User: What surface does this 65-residue minibinder cover on its target, a nuclear transport factor 2 family protein from Kordiimonadaceae?

Target: MVNYISSALRGALVSGLALCSVQAQAGDTPQSTIENLFKAMYAGNGAAVRSAFVEDATLDRATKEGGLRRSGFSGWADWVDTQQAGDADERIFGLKVQEFGSLATVWAPFKLWYKGDLVSCGVNTFTLTKIDTDWKIIHGIDRHHDGDCTDFNP

Starting binder: MEFSESDRRLLRRMRSLIRIFPSSHPSLAKAYEELYEKLKNSKDPDELREIAEKVIDEILDYMPI

Modelled complex:
Amino acid sequence: MVNYISSALRGALVSGLALCSVQAQAGDTPQSTIENLFKAMYAGNGAAVRSAFVEDATLDRATKEGGLRRSGFSGWADWVDTQQAGDADERIFGLKVQEFGSLATVWAPFKLWYKGDLVSCGVNTFTLTKIDTDWKIIHGIDRHHDGDCTDFNP
Amino acid sequence: MEFSESDRRLLRRMRSLIRIFPSSHPSLAKAYEELYEKLKNSKDPDELREIAEKVIDEILDYMPI
């Protein structure tokens, strides 16, 4: 026999949360957090991209010839908001994850398709910490591969 | 002049990256478009590779993604 009051209460809470939240879900694991980040990018959802990071997180780039571009995640998230779902398809593979309590790192090689064209590949690396029940990124840095991406496998 | 499959792929990659590159510098974006149009009609595969790879490298370092 169904508990009518309990079911109605749960249904109302779920409906309210679903309508008010367009955030990417922080993952239950460091790996799922990073996977959900790139799903948010694919969806063209910059708010969901932002939700993967702590407010002061940095997102840097190791440039060619030994340079460093220091940056944040807001430029990326703003750019994602200008895209239609499916435009920016960053696919990660060969992930390596290390976890120690509330600390994790994720090594995430990638290929990037833009509107169906393979335009970039390289490696992301992320440092995450667990805040309450959610894994959040505190630092990321990537490096783009110098050559053709077709057979890229680092 | 016939381009190799690799050279055609390089040109397509360059064109797609120019489209990702934000227009914070309209003059630079226009210059990249003009270089692409020149390379599309180039008779010199070595010139094509050198210029396209340089433009790709510049965009990859500074694009927001």

Advisor: Its first helix lies across target Y114, D117 and V119, reaching W79 and D148. Its third helix and tail cover target R61, R69, H144 and a hydrophobic patch around W76 and W79. All structures and outcomes here are computed predictions, untested by experiment.

User: The first step is R9Q/I20K/D57P. Binder R9 pairs with target D148, I20 rests on target W79 and Y114, and D57 meets target K64. Is this deleterious to binding?

Advisor: Yes, it is predicted to be severely deleterious, so the start remains the working design. No reliable placement emerges. A lost salt bridge, charge against aromatic rings and a helix-breaking proline could each contribute.

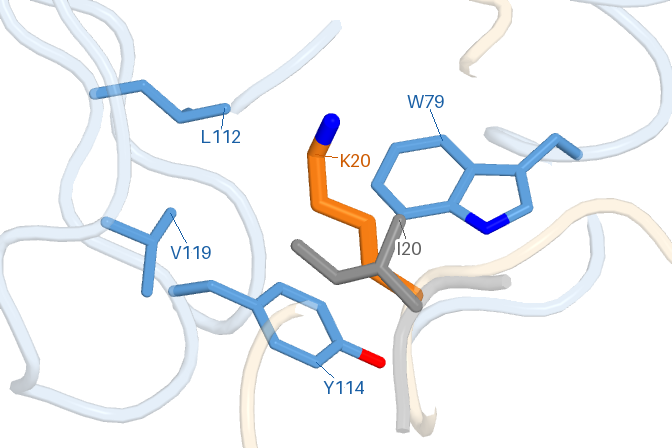
I20K near target W79 and Y114, with the old side chain gray, the new orange and target residues blue. Dashes in these pictures mark polar contacts in a single prediction; some don't hold up in repeat predictions, and the text doesn't count them.

User: Is R13K/S16G/D61R harmful or helpful? Binder R13 hydrogen-bonds to the backbone of target V119 and G147, S16 bonds to target D117, and D61 touches target T63.

Advisor: Helpful, the predictions suggest, and it becomes the working design. Binder K13 keeps the bond to target G147, G16 only grazes the surface, and the binder's R61 backbone bonds to target R69. Glycine may let the helix settle closer, though no mutation is isolated.

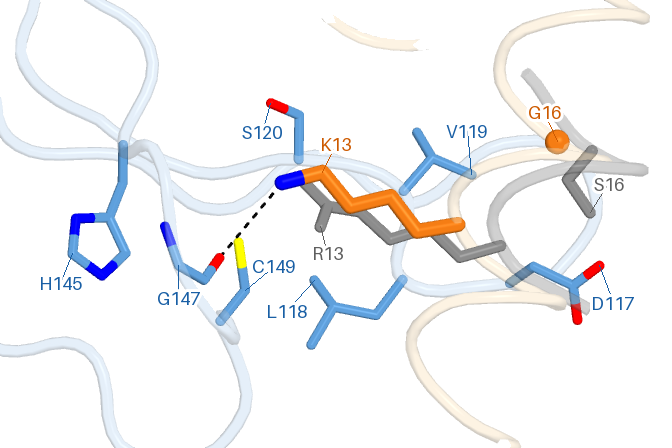
R13K/S16G near target D117, V119 and G147.

User: Binder R12 grazes target D117, L17 touches target V119, D57 pairs with target K64, and L60 meets target H144. Does R12A/L17F/D57S/L60K retain, exceed or fall short of the working design's binding?

Advisor: Its predicted binding falls short. Binder F17 still touches target V119, but S57 loses the salt bridge and K60 hardly reaches target H144, probably loosening the third helix's hold.

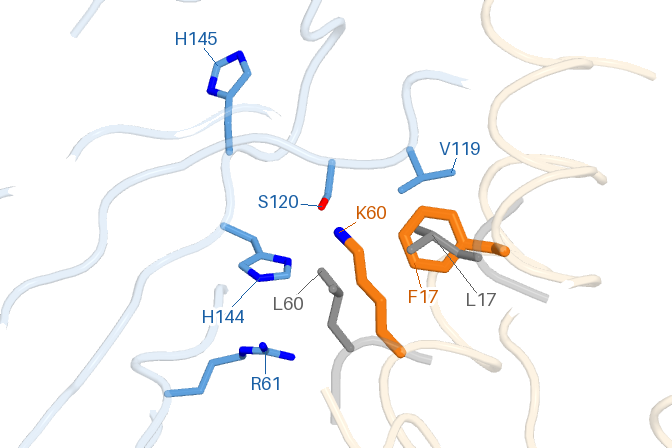
L17F/L60K near target V119 and H144.

User: Is L17I/R19L/L60F a poorer binder? Besides those two leucines, it replaces binder R19, which lies against target Y114 and K115.

Advisor: Yes, it is predicted to be poorer. Binder I17, L19 and F60 touch target V119, Y114 and H144 respectively, while R9 packs less against target D148. The contacts offer no clear explanation.

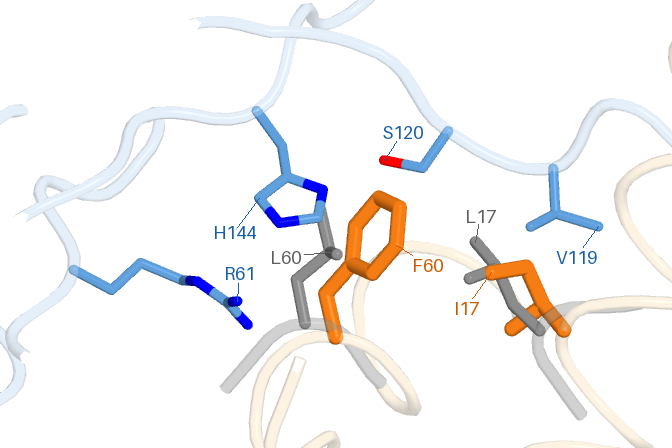
L17I/L60F near target V119, S120 and H144.

User: Binder R9 bonds to target D148 and T150, M63's backbone bonds to target R69, and P64 rests on target W79. Does R9Y/M63E/P64L bind more tightly?

Advisor: No, modelled binding is much weaker. Binder Y9 touches target D148 without a salt bridge, and the tail's backbone bonds rearrange, with L64 against target W76. Losing both charge pairing and proline's rigidity may be responsible.

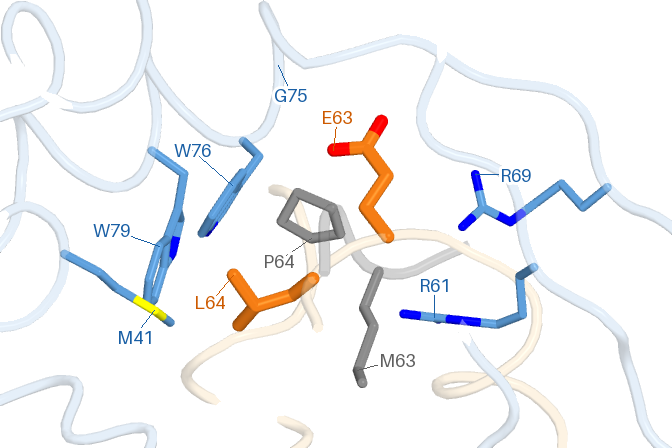
M63E/P64L near target R61, W76 and W79, with the old binder overlaid on the new placement.

User: Is K13F/D57N/R61H deleterious? Binder K13 contacts target V119 and G147, D57 pairs with target K64, and the binder's R61 backbone bonds to target R69.

Advisor: Yes, strongly so in the prediction. Binder H61 keeps that backbone bond, but F13 shifts to target D146, N57 disengages, and L17 leaves target V119. The bulky ring perhaps displaces the first helix.

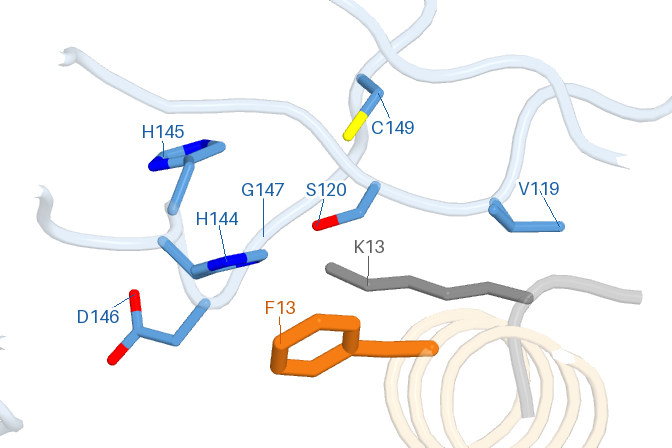
K13F near target V119, D146 and G147.

User: Binder R12 and G16 skim target V119, K13 presses against it, and P64 meets target W79. Is R12G/K13R/G16L/P64D harmful or helpful?

Advisor: Harmful, by the predictions. Binder R13 bonds to target S120, H145 and D146, L16 touches target D117 and V119, and D64 meets target G75 and W79. Yet binder L17 loses target V119, so the new contacts may come at the cost of the helix's fit.

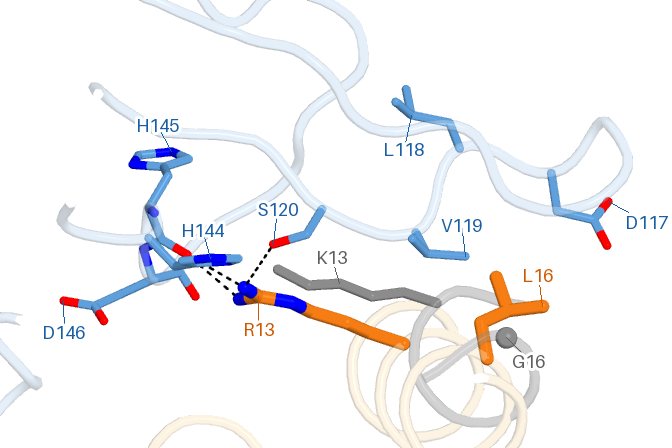
K13R/G16L near target D117, V119 and S120.

User: Does R19L/L60W/R61E/I65F match, exceed or trail the working design? Binder R19 touches target Y114 and K115, L60 meets target H144, binder R61 bonds to target R69, and I65 nestles among target M41, W76 and W79.

Advisor: It exceeds it in predicted binding and is carried forward. Binder W60 spans target S120 and H144, F65 meets both target tryptophans, L19 keeps target Y114, and E61 disengages. Aromatic packing and less repulsion from target K115 may help, although R19L also appeared in an earlier losing variant.

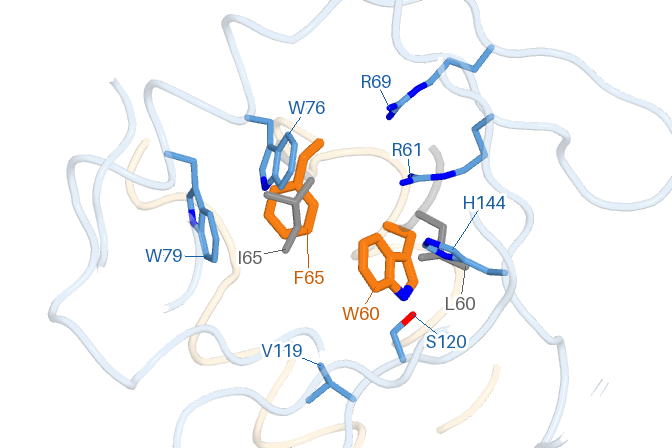
L60W/I65F near target W76, W79, S120 and H144.

User: Is S23P/L48M/M63I a poorer binder? Binder S23 and L48 make no lasting target contact, and M63 only brushes target R69.

Advisor: No, it is predicted to be better and becomes the working design. Binder P23 and M48 stay off the target, and I63 still brushes target R69. Contacts don't explain the gain; stiffer loops are one possibility.

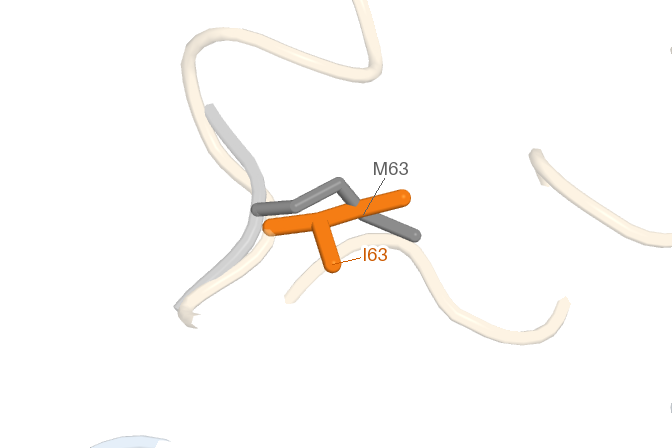
M63I, with no target residue near enough to draw.

User: Binder S6 skims target D148, R9 pairs with it, L19 touches target Y114, and P64 contacts target G75, W76 and W79. Does S6N/R9K/L19V/P64L bind more tightly?

Advisor: No, predicted binding is far weaker, with no dependable placement. Lysine may not reproduce arginine's hydrogen bonds, and leucine may leave the tail too flexible.

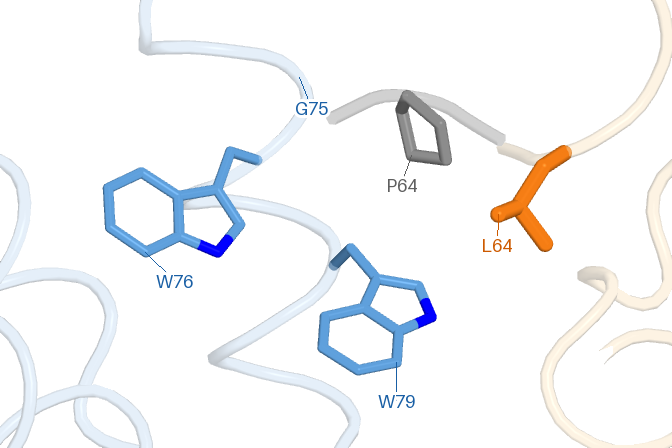
P64L near target G75, W76 and W79, with the variant overlaid on the earlier placement.

User: Is S6A/E53N/W60D/Y62L deleterious? Binder W60 covers target S120 and H144; the other three make little or no contact.

Advisor: Yes, it is computed to be deleterious. Binder D60 gains a salt bridge to target R61 and a hydrogen bond to target H144, but P64 loses target W76 and W79. Those polar bonds apparently cannot replace the broad ring.

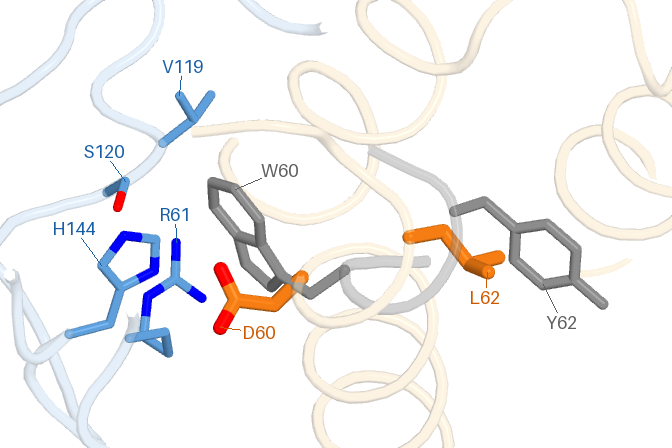
W60D/Y62L near target R61, S120 and H144.

User: Binder K13 touches target V119, L19 and I20 share target Y114, and I20 and P64 share target W79. Is K13W/L19Y/I20R/P64F harmful or helpful?

Advisor: Very harmful, the predictions indicate, and no convincing complex forms. Three new rings may crowd the interface while arginine brings charge to a hydrophobic contact.

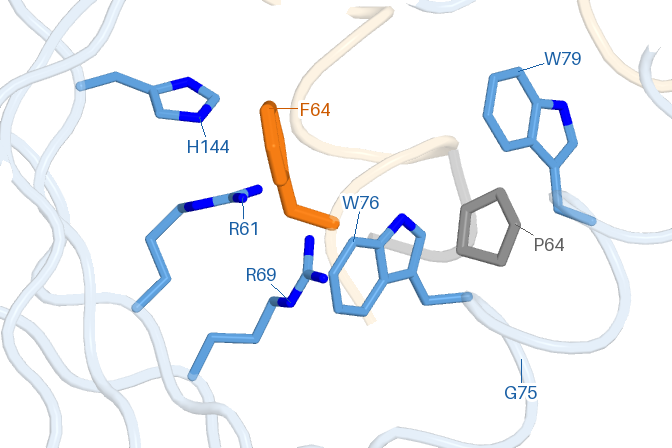
P64F near target G75, W76 and W79, with the variant overlaid on the earlier placement.

User: Does G16L/L19A/I20M/F65L retain, exceed or fall short of the working design's binding? Binder G16 skims target D117 and V119, L19 and I20 meet target Y114, and F65 lies against target W76 and W79.

Advisor: It is predicted to fall far short. Binder M20 and L65 keep their aromatic partners, but A19 scarcely reaches target Y114. Binder L16 presses on target D117 and V119 while K13 loses the latter, again suggesting that bulk at 16 shifts the helix.

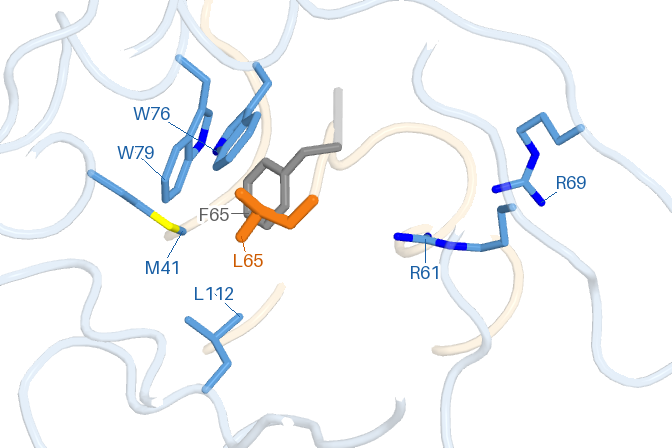
F65L near target M41, W76 and W79.

User: Is S24T/K38I/W60D a poorer binder? Of these binder residues, only W60 steadily touches the target, at S120 and H144.

Advisor: Yes, poorer as modelled. Binder D60 pairs with target R61 and K64, yet P64 again loses target W76 and W79. Removing tryptophan is the likeliest cause.

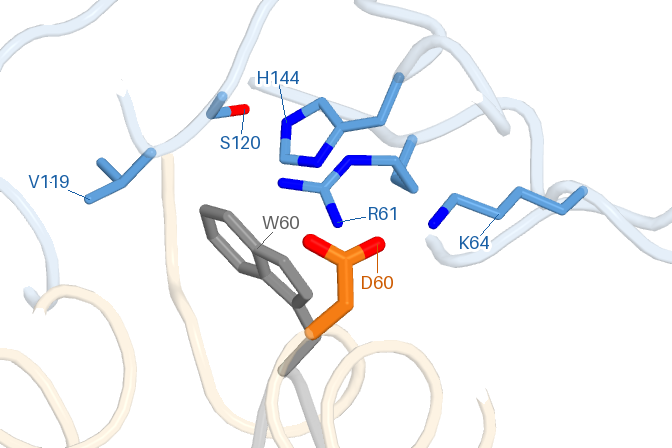
W60D near target R61, K64 and H144.

User: Binder R9 pairs with target D148 and R15 with target D117, which binder R12 and G16 graze. Does R9H/R12Q/R15E/G16A bind more tightly?

Advisor: No, binding is expected to be much weaker. Binder H9 hydrogen-bonds to target D148, but both salt bridges vanish. Binder A16 meets target V119 as K13 and L17 leave it. Lost charge complementarity and crowding probably both matter.

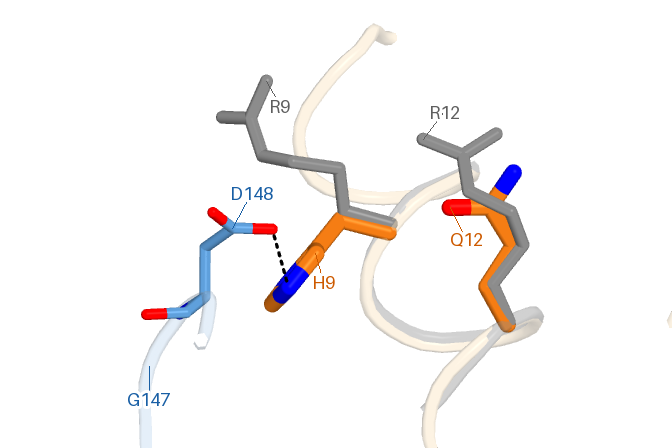
R9H/R12Q near target G147 and D148, with the old binder overlaid on the new placement.

User: Is E34A/E50R/W60D/I63L deleterious? Binder E34 and E50 lack steady contacts, W60 covers target S120 and H144, and I63 brushes target R69.

Advisor: Yes, deleterious in the prediction. Binder D60 bonds to target R61 and H144 but gives up the ring's packing, which likely matters more. Binder L63 makes no lasting contact.

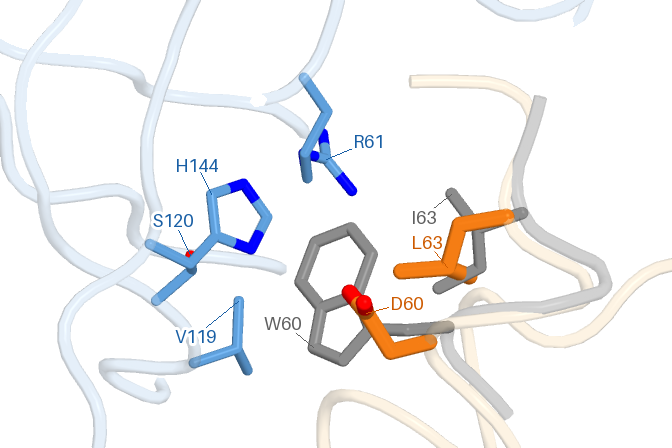
W60D/I63L near target R61, S120 and H144.

User: Which design comes out best overall?

Advisor: The one carrying R13K/S16G/R19L/S23P/L48M/L60W/D61E/M63I/I65F. It is predicted to be far better than the start, with a confidently modelled interface.

Final binder: MEFSESDRRLLRKMRGLILIFPPSHPSLAKAYEELYEKLKNSKDPDEMREIAEKVIDEIWEYIPF

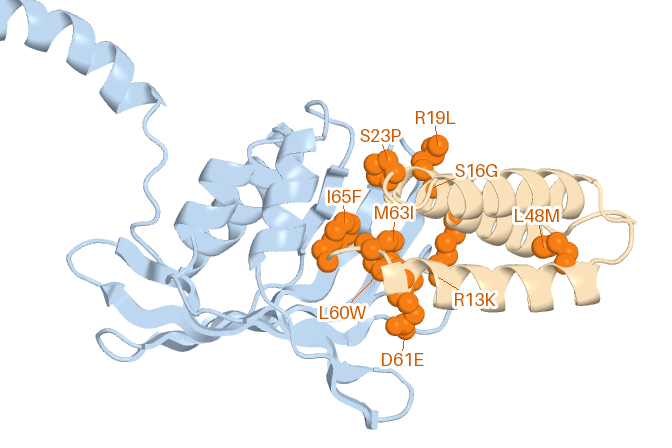
The final complex, with the target pale blue, the binder pale orange and side chains changed from the start as orange spheres.

User: What does this target want from a binder?

Advisor: Since the mutations come in groups, individual preferences are inferences. On the binder's first helix, the predictions favor arginines at 9 and 15 facing target D148 and D117, lysine 13 and leucine 17 against target V119, and glycine at 16. Aliphatic side chains at binder 19 and 20 suit target Y114, with 20 also reaching target W79.

Farther along the binder, they favor aspartate 57 beside target K64, tryptophan 60 over target S120 and H144, and proline 64 with phenylalanine 65 at target W76 and W79.

They disfavor variants that replace binder R9, D57 or P64, enlarge 16, put a ring at 13 or a positive charge at 20, or trade the packing at 60 for a charged side chain, even when new salt bridges form.